Scientist: The target is a glycosyltransferase family 2 protein from a Candidatus Parcubacteria bacterium, possibly just one domain. The binder is a nanobody, numbered sequentially.

Target: MQNFQQDLPKVSVIIPTYNRPALIQRAIKSVLNQTHQNFEIVIVDDSPNDETEKVVKSFNDQRIKYIKNKERKGLSAARNQGIKASDPQSKYIAFLDDDDEYLPILLEKAVKKWKKTVRLLWFVPMQK

Starting nanobody: QVQLVESGGGSVQAGGSLRLSCAASGSIDNIFLMGWYRQAPGKQRELVAAIIINGRAVYADFVKGRFTISRDNAKNTVYLQMNSLKPEDTAVYYCKADDILSLLTDEDYYYWGQGTQVTVSS

Co-folded model of the target and the binder:
Amino acid sequence: MQNFQQDLPKVSVIIPTYNRPALIQRAIKSVLNQTHQNFEIVIVDDSPNDETEKVVKSFNDQRIKYIKNKERKGLSAARNQGIKASDPQSKYIAFLDDDDEYLPILLEKAVKKWKKTVRLLWFVPMQK
Amino acid sequence: QVQLVESGGGSVQAGGSLRLSCAASGSIDNIFLMGWYRQAPGKQRELVAAIIINGRAVYADFVKGRFTISRDNAKNTVYLQMNSLKPEDTAVYYCKADDILSLLTDEDYYYWGQGTQVTVSS
Repeated sequence: MQNFQQDLPKVSVIIPTYNRPALIQRAIKSVLNQTHQNFEIVIVDDSPNDETEKVVKSFNDQRIKYIKNKERKGLSAARNQGIKASDPQSKYIAFLDDDDEYLPILLEKAVKKWKKTVRLLWFVPMQK
Repeated sequence: QVQLVESGGGSVQAGGSLRLSCAASGSIDNIFLMGWYRQAPGKQRELVAAIIINGRAVYADFVKGRFTISRDNAKNTVYLQMNSLKPEDTAVYYCKADDILSLLTDEDYYYWGQGTQVTVSS
């Protein structure tokens, strides 16, 4: 059973965040609870203090990467930093806002849909 | 705005090598993808190779291991090492850079270099 996880495509989920330690926790949990488990989470934190960092590190999950900026870079730059830090072996890249969450089967359904296209990068639409 | 400056083109005999360079400058913080396209006379511009800022590279099928794309993040420069060149590789080679806004909106946000000529003689 564990061998089939290596056949699933890896997804890098990029979460930019600014000063929202409670909401980032919910966003992270929604990815950890996905039926599709071959992922990494790349957090790009523009927050002015350490509160968000403490929450992110408390998950103690090796699939979570955390990047802290000393000054606010802005949303587009933070997403680009997330891409830069993501695993080059990931087949797909997805974005999740720190105030949003994925439904449990979202990545599984998205990966099935994406198999029929050839693209350098796939991105899951945000729900707002 | 982003400016792209290509260099390294020229003339070479079949079987030879060239290394193309593309230096990016300006407002580059949002550039997530850079690559090389080529256009021979009377043909459409076609992808040769592209590299994401995380290091993942893709190649057109006709490359067949002869070309290698790489990125120097410190210099904001992308290279195309072209080995085992064939006369069919004769074209103008263009650098392209894509802004992440191309993923986030319905509009295309990309930049082209002015091109560098590659000529491969038999």

Where does it sit?

Colleague: Against the target's helical residues Arg79, Asn80, Ile83 and Lys84, the loop from Ser86 to Lys91, and strand residues Phe95 and Leu120. All structures and effects on binding here are computed, not measured.

Scientist: In the binder, CDR2's Val58 rests on target Leu120, and CDR3's Leu101 grazes target Ser76. Does V58I+L101D reduce binding?

Colleague: No, it is predicted to increase it, so this becomes the working design. Ile58 keeps the Leu120 contact, and Asp101 hydrogen-bonds to Ser76. A carboxylate plausibly suits that hydroxyl better than leucine does, though either mutation could be responsible.

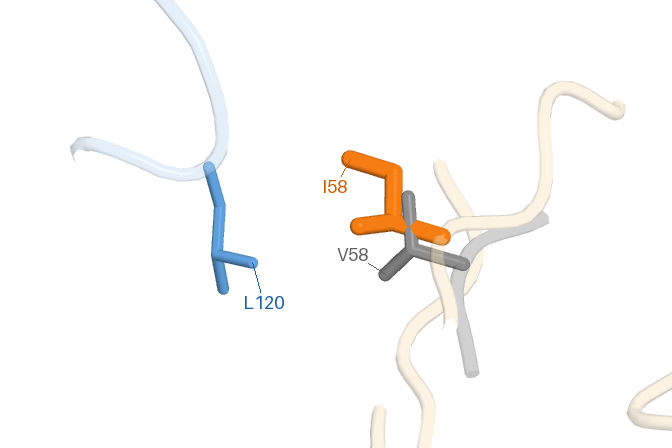
V58I beside target Leu120, with the old side chain gray, the new one orange and target residues blue. The close-ups each come from a single predicted structure, whose polar contacts are dashed; some don't hold up in repeat predictions, and the text doesn't count them.

Scientist: CDR1's Asn30 brushes target Ser76, Ala77 and Asn80, while CDR3's Leu104 lies against target Arg79 and Phe95. Is N30S+L104M worth it?

Colleague: Probably, yes. A gain is predicted, and both mutations carry forward. Ser30 settles against Ser76, and Met104 keeps leucine's partners. The smaller serine or the flexible methionine may fit more snugly.

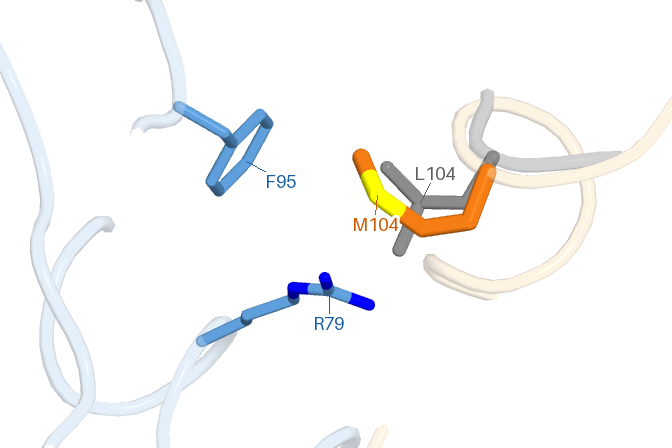
L104M with target Arg79 and Phe95.

Scientist: The backbone of CDR1's Ile31 hydrogen-bonds to target Asn80, and our Ile58 touches target Leu120. Would I31F+I58L bind better or worse than the working design?

Colleague: Far worse, by prediction. Leu58 still reaches Leu120, but Phe31 has no stable contact. Our Ser30 also loses Ser76, and our Ile100 loses target Ile83 and Phe95. The bulky ring may displace CDR1.

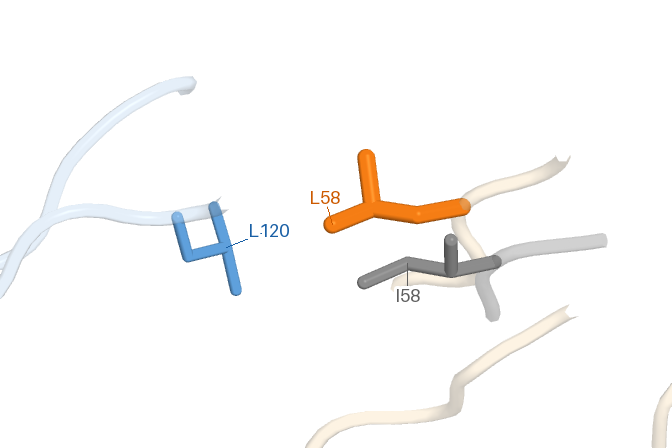
I58L beside target Leu120.

Scientist: In CDR1, Ser30 meets target Ser76, and Phe32 meets target Ile83 and Leu121. Should S30T+F32R bind worse?

Colleague: Yes, much worse in the prediction. Thr30 only skims Ser76. Arg32 hydrogen-bonds to target Ser76 and Asn80 and lies against Arg79, Ile83, Phe95 and Trp122. But the binder shifts, losing Ile31's backbone bond and Asn54's packing against target Lys84 and Pro88. New contacts need not mean a better fit, and a charge may sit poorly on this greasy patch.

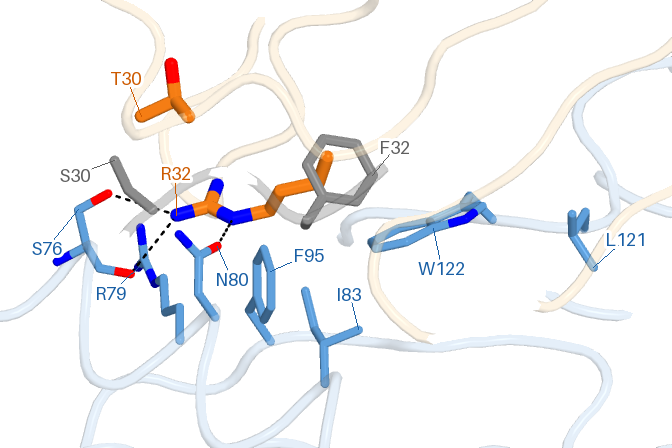
F32R and S30T among target Ser76, Arg79, Asn80, Ile83, Phe95 and Trp122.

Scientist: CDR1's Asp29 makes a backbone hydrogen bond to target Asn80, and CDR2's Ile52 touches target Leu121. Does D29S+I52W favor binding or disfavor it?

Colleague: It strongly disfavors predicted binding. No reliable placement emerges, so there are no contacts to read. Tryptophan may simply be too large there.

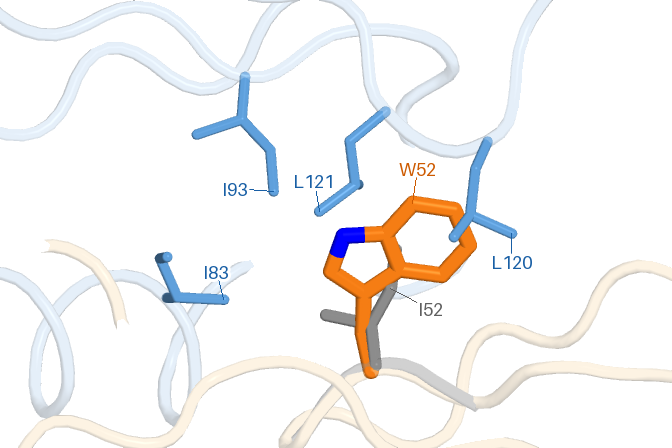
I52W laid onto the earlier design's pose, near target Ile83, Ile93, Leu120 and Leu121.

Scientist: Our Ile58 contacts target Leu120, and CDR3's Ile100 spans target Ser76, Arg79, Asn80, Ile83 and Phe95. Does I58S+I100L reduce binding?

Colleague: Yes, the predicted drop is large, and the binder's position becomes uncertain. Serine gives up hydrophobic surface and leucine moves a branch point; either could matter.

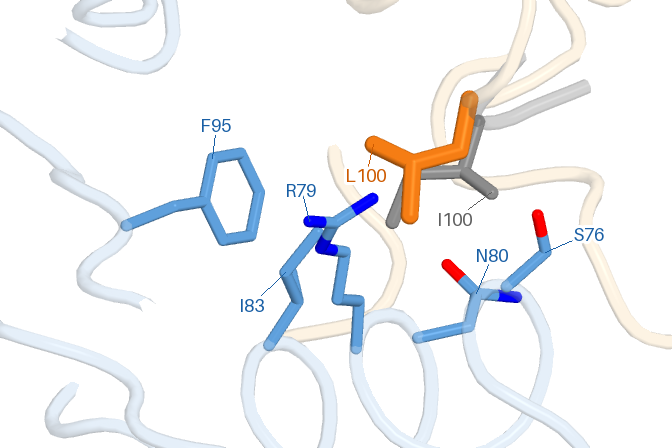
I100L with target Ser76, Arg79, Asn80, Ile83 and Phe95.

Scientist: Our Phe32 and Ile52 both touch target Leu121, and Phe32 also covers Ile83. Is F32I+I52S worth trying?

Colleague: Probably not; binding is predicted to fall sharply, with no dependable pose. Shrinking both side chains may leave that hydrophobic patch poorly covered.

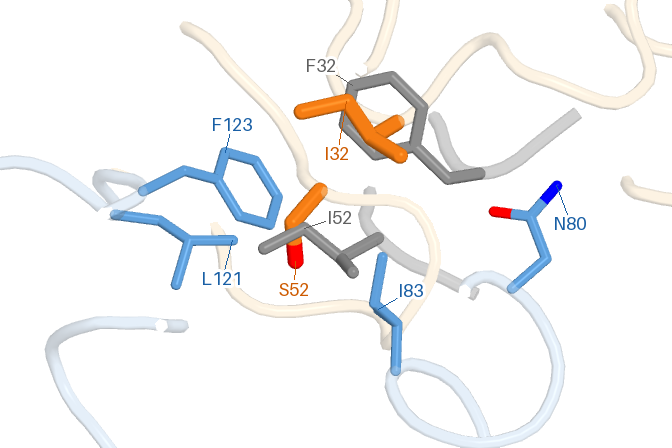
F32I and I52S near target Asn80, Ile83, Leu121 and Phe123.

Scientist: CDR1's Leu33 has no lasting target contact. CDR2's Arg56 lies against target Pro88 and Lys91 and hydrogen-bonds to the backbone of Ser90 and Lys91. Would L33I+R56D be better or worse?

Colleague: Far worse, as modelled, and the binder finds no clear position. Aspartate is short and cannot donate hydrogen bonds to backbone carbonyls as arginine can, which may explain it.

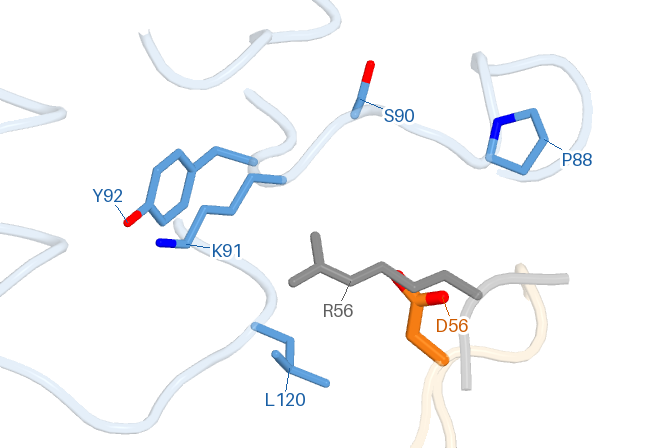
R56D near target Pro88, Ser90, Lys91, Tyr92 and Leu120.

Scientist: Our Arg56 holds that same target loop, and our Asp101 bonds to target Ser76. Should we expect R56D+D101Y to bind worse?

Colleague: Yes, far worse, again without a trustworthy pose. The shared R56D looks suspect, though it never appears alone, and tyrosine could also disrupt the Ser76 bond.

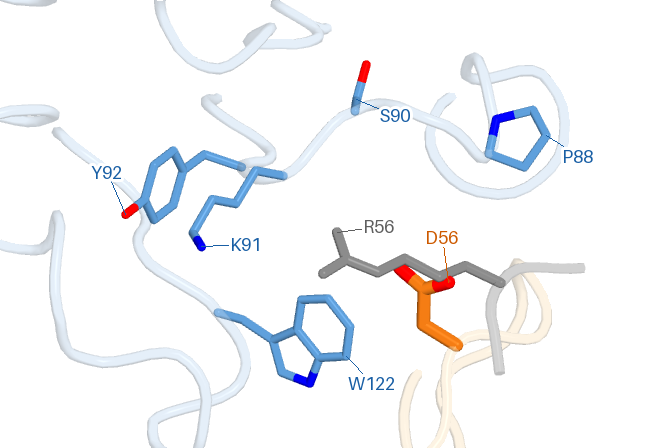
R56D with target Pro88, Ser90, Lys91, Tyr92 and Trp122.

Scientist: Our Ser30 touches target Ser76. CDR2's Asn54 sits against target Lys84 and Pro88 and hydrogen-bonds to Ser86. Does S30N+N54R favor binding?

Colleague: It heavily disfavors it in the prediction, leaving the placement unresolved. Asn30 was compatible with the starting pose, so I suspect Arg54, a long cation replacing a compact hydrogen-bonding group beside a lysine.

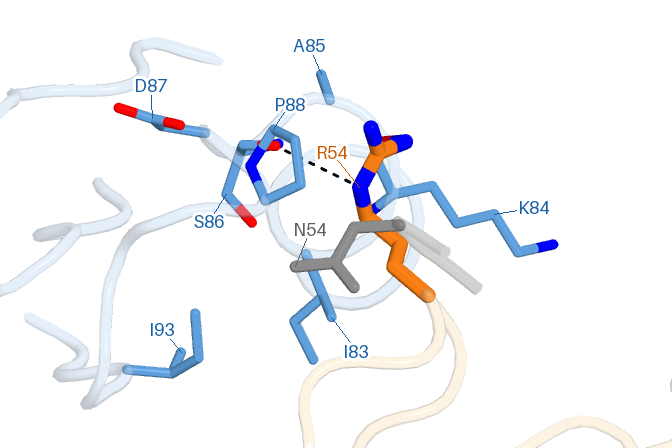
N54R near target Lys84, Ser86, Asp87 and Pro88.

Scientist: Our Ile31 bonds through its backbone to target Asn80, and our Phe32 covers target Ile83 and Leu121. Does I31G+F32V reduce binding?

Colleague: Yes, a large reduction is predicted. Gly31 makes no consistent contact, Val32 touches Asn80 and Ile83 but misses Leu121, and our Ser30 leaves target Ser76. Glycine may loosen the loop, showing how a backbone bond can depend on the side chain.

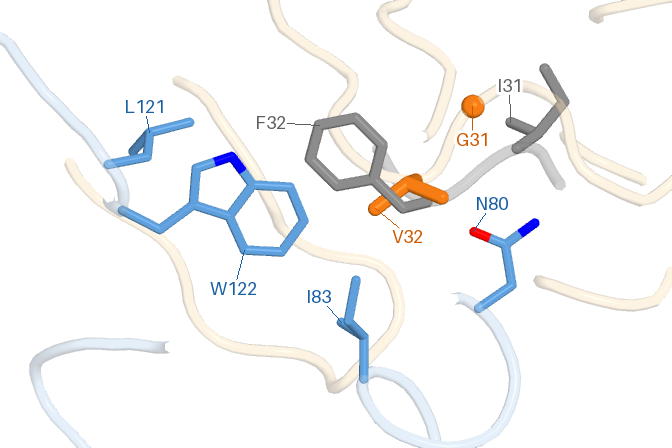
F32V and I31G near target Asn80, Ile83, Leu121 and Trp122.

Scientist: Our Arg56 grips the target loop at Pro88, Ser90 and Lys91, while our Ile100 reaches from the target helix to Phe95. Is R56I+I100V worth it?

Colleague: Probably not; binding is predicted to fall. Ile56 keeps only Pro88, which our Asn54 now loses, and Val100 keeps only target Ser76 and Arg79. Either the missing hydrogen bonds or the reduced packing could be the cost.

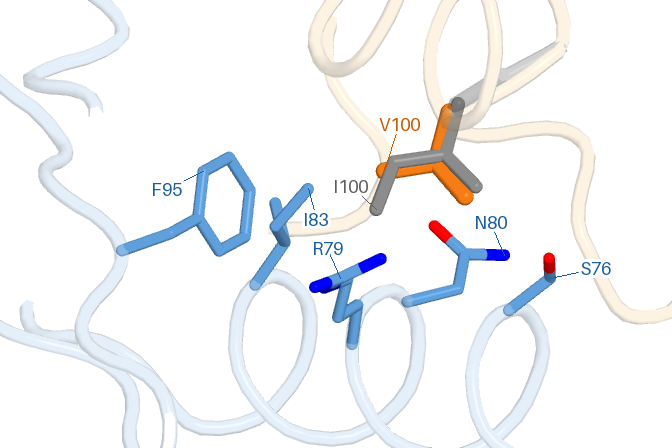
I100V with target Ser76, Arg79, Asn80, Ile83 and Phe95.

Scientist: Our Asp29 has its backbone bond to target Asn80, and Ile100's target partners include Ile83 and Phe95. Would D29W+I100E bind better or worse?

Colleague: Much worse, by prediction, with no convincing pose. Burying glutamate against hydrophobic residues is probably costly, even near target Arg79, and tryptophan could crowd CDR1.

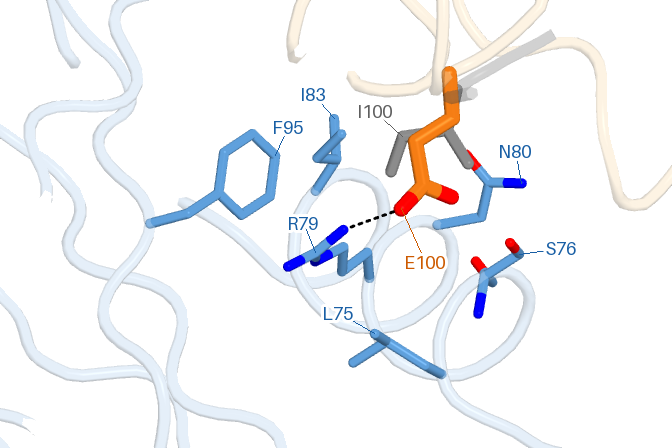
I100E near target Leu75, Ser76, Arg79, Asn80, Ile83 and Phe95.

Scientist: In CDR3, Ile100 and Met104 both touch target Arg79 and Phe95, and Ile100 also meets Ser76, Asn80 and Ile83. Should I100V+M104F bind worse?

Colleague: No, it is predicted to bind better and becomes the working design. Val100 again keeps just Ser76 and Arg79, but Phe104 adds target Pro125 to methionine's partners, and our Ile52 gains target Phe123. The ring probably fills this surface better, perhaps with valine making room. That also points toward R56I as the earlier problem, without proving it.

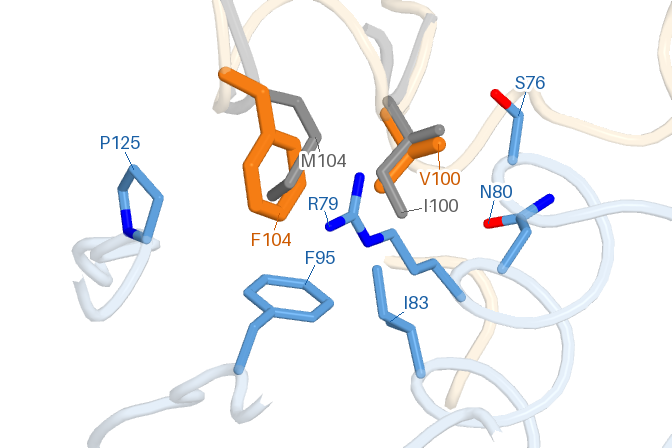
I100V and M104F among target Ser76, Arg79, Asn80, Ile83, Phe95 and Pro125.

Scientist: Our Val100 touches target Ser76 and Arg79, and our Phe104 touches target Arg79, Phe95 and Pro125. Does V100I+F104H favor binding or disfavor it?

Colleague: It strongly disfavors predicted binding. Ile100 regains its broad contacts, yet His104 only grazes Arg79, and our Ile52 loses target Phe123. Since Ile100 served earlier working designs, the likelier cause is histidine, whose polar ring replaces hydrophobic packing.

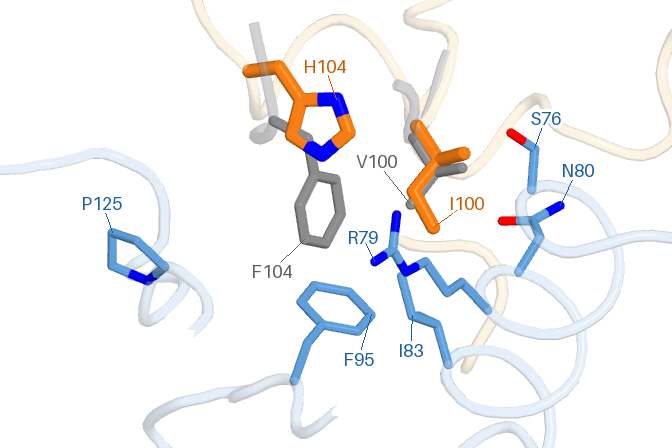
V100I and F104H among target Ser76, Arg79, Asn80, Ile83, Phe95 and Pro125.

Scientist: Which candidate comes out best overall?

Colleague: The one carrying N30S+V58I+I100V+L101D+L104F relative to the start. Its predicted binding is far better, and its interface is modelled with confidence.

Final nanobody: QVQLVESGGGSVQAGGSLRLSCAASGSIDSIFLMGWYRQAPGKQRELVAAIIINGRAIYADFVKGRFTISRDNAKNTVYLQMNSLKPEDTAVYYCKADDVDSLFTDEDYYYWGQGTQVTVSS

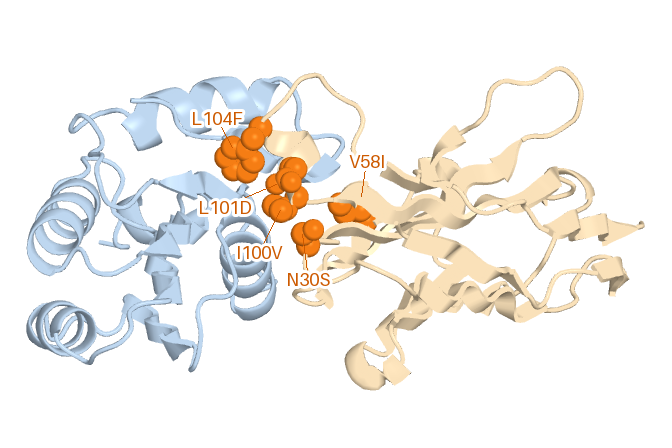
The final complex, with the target pale blue, the binder pale orange and side chains that differ from the start as orange spheres.

Scientist: So what does this target want from a binder?

Colleague: The predictions favor hydrophobic coverage edged with hydrogen bonds. In CDR3, that means Phe104 against target Arg79, Phe95 and Pro125, Leu103 against Phe95 and Phe123, valine or isoleucine at 100, and Asp101 bonding to target Ser76.

In CDR1, they favor a small Ser30, Asp29 and Ile31 presenting their backbones to target Asn80, and Phe32 covering target Ile83 and Phe123. In CDR2, isoleucines 52, 53 and 58 meet target Phe123, Ile83 and Leu120 respectively, while Asn54 bonds to target Ser86 and Arg56 to the Ser90 backbone.

They argue against charge at binder positions 32 and 100, histidine at 104, drastic size changes at 31 or 52, and replacing Asn54 or Arg56. Because the mutations come in pairs, each single-position preference remains an inference.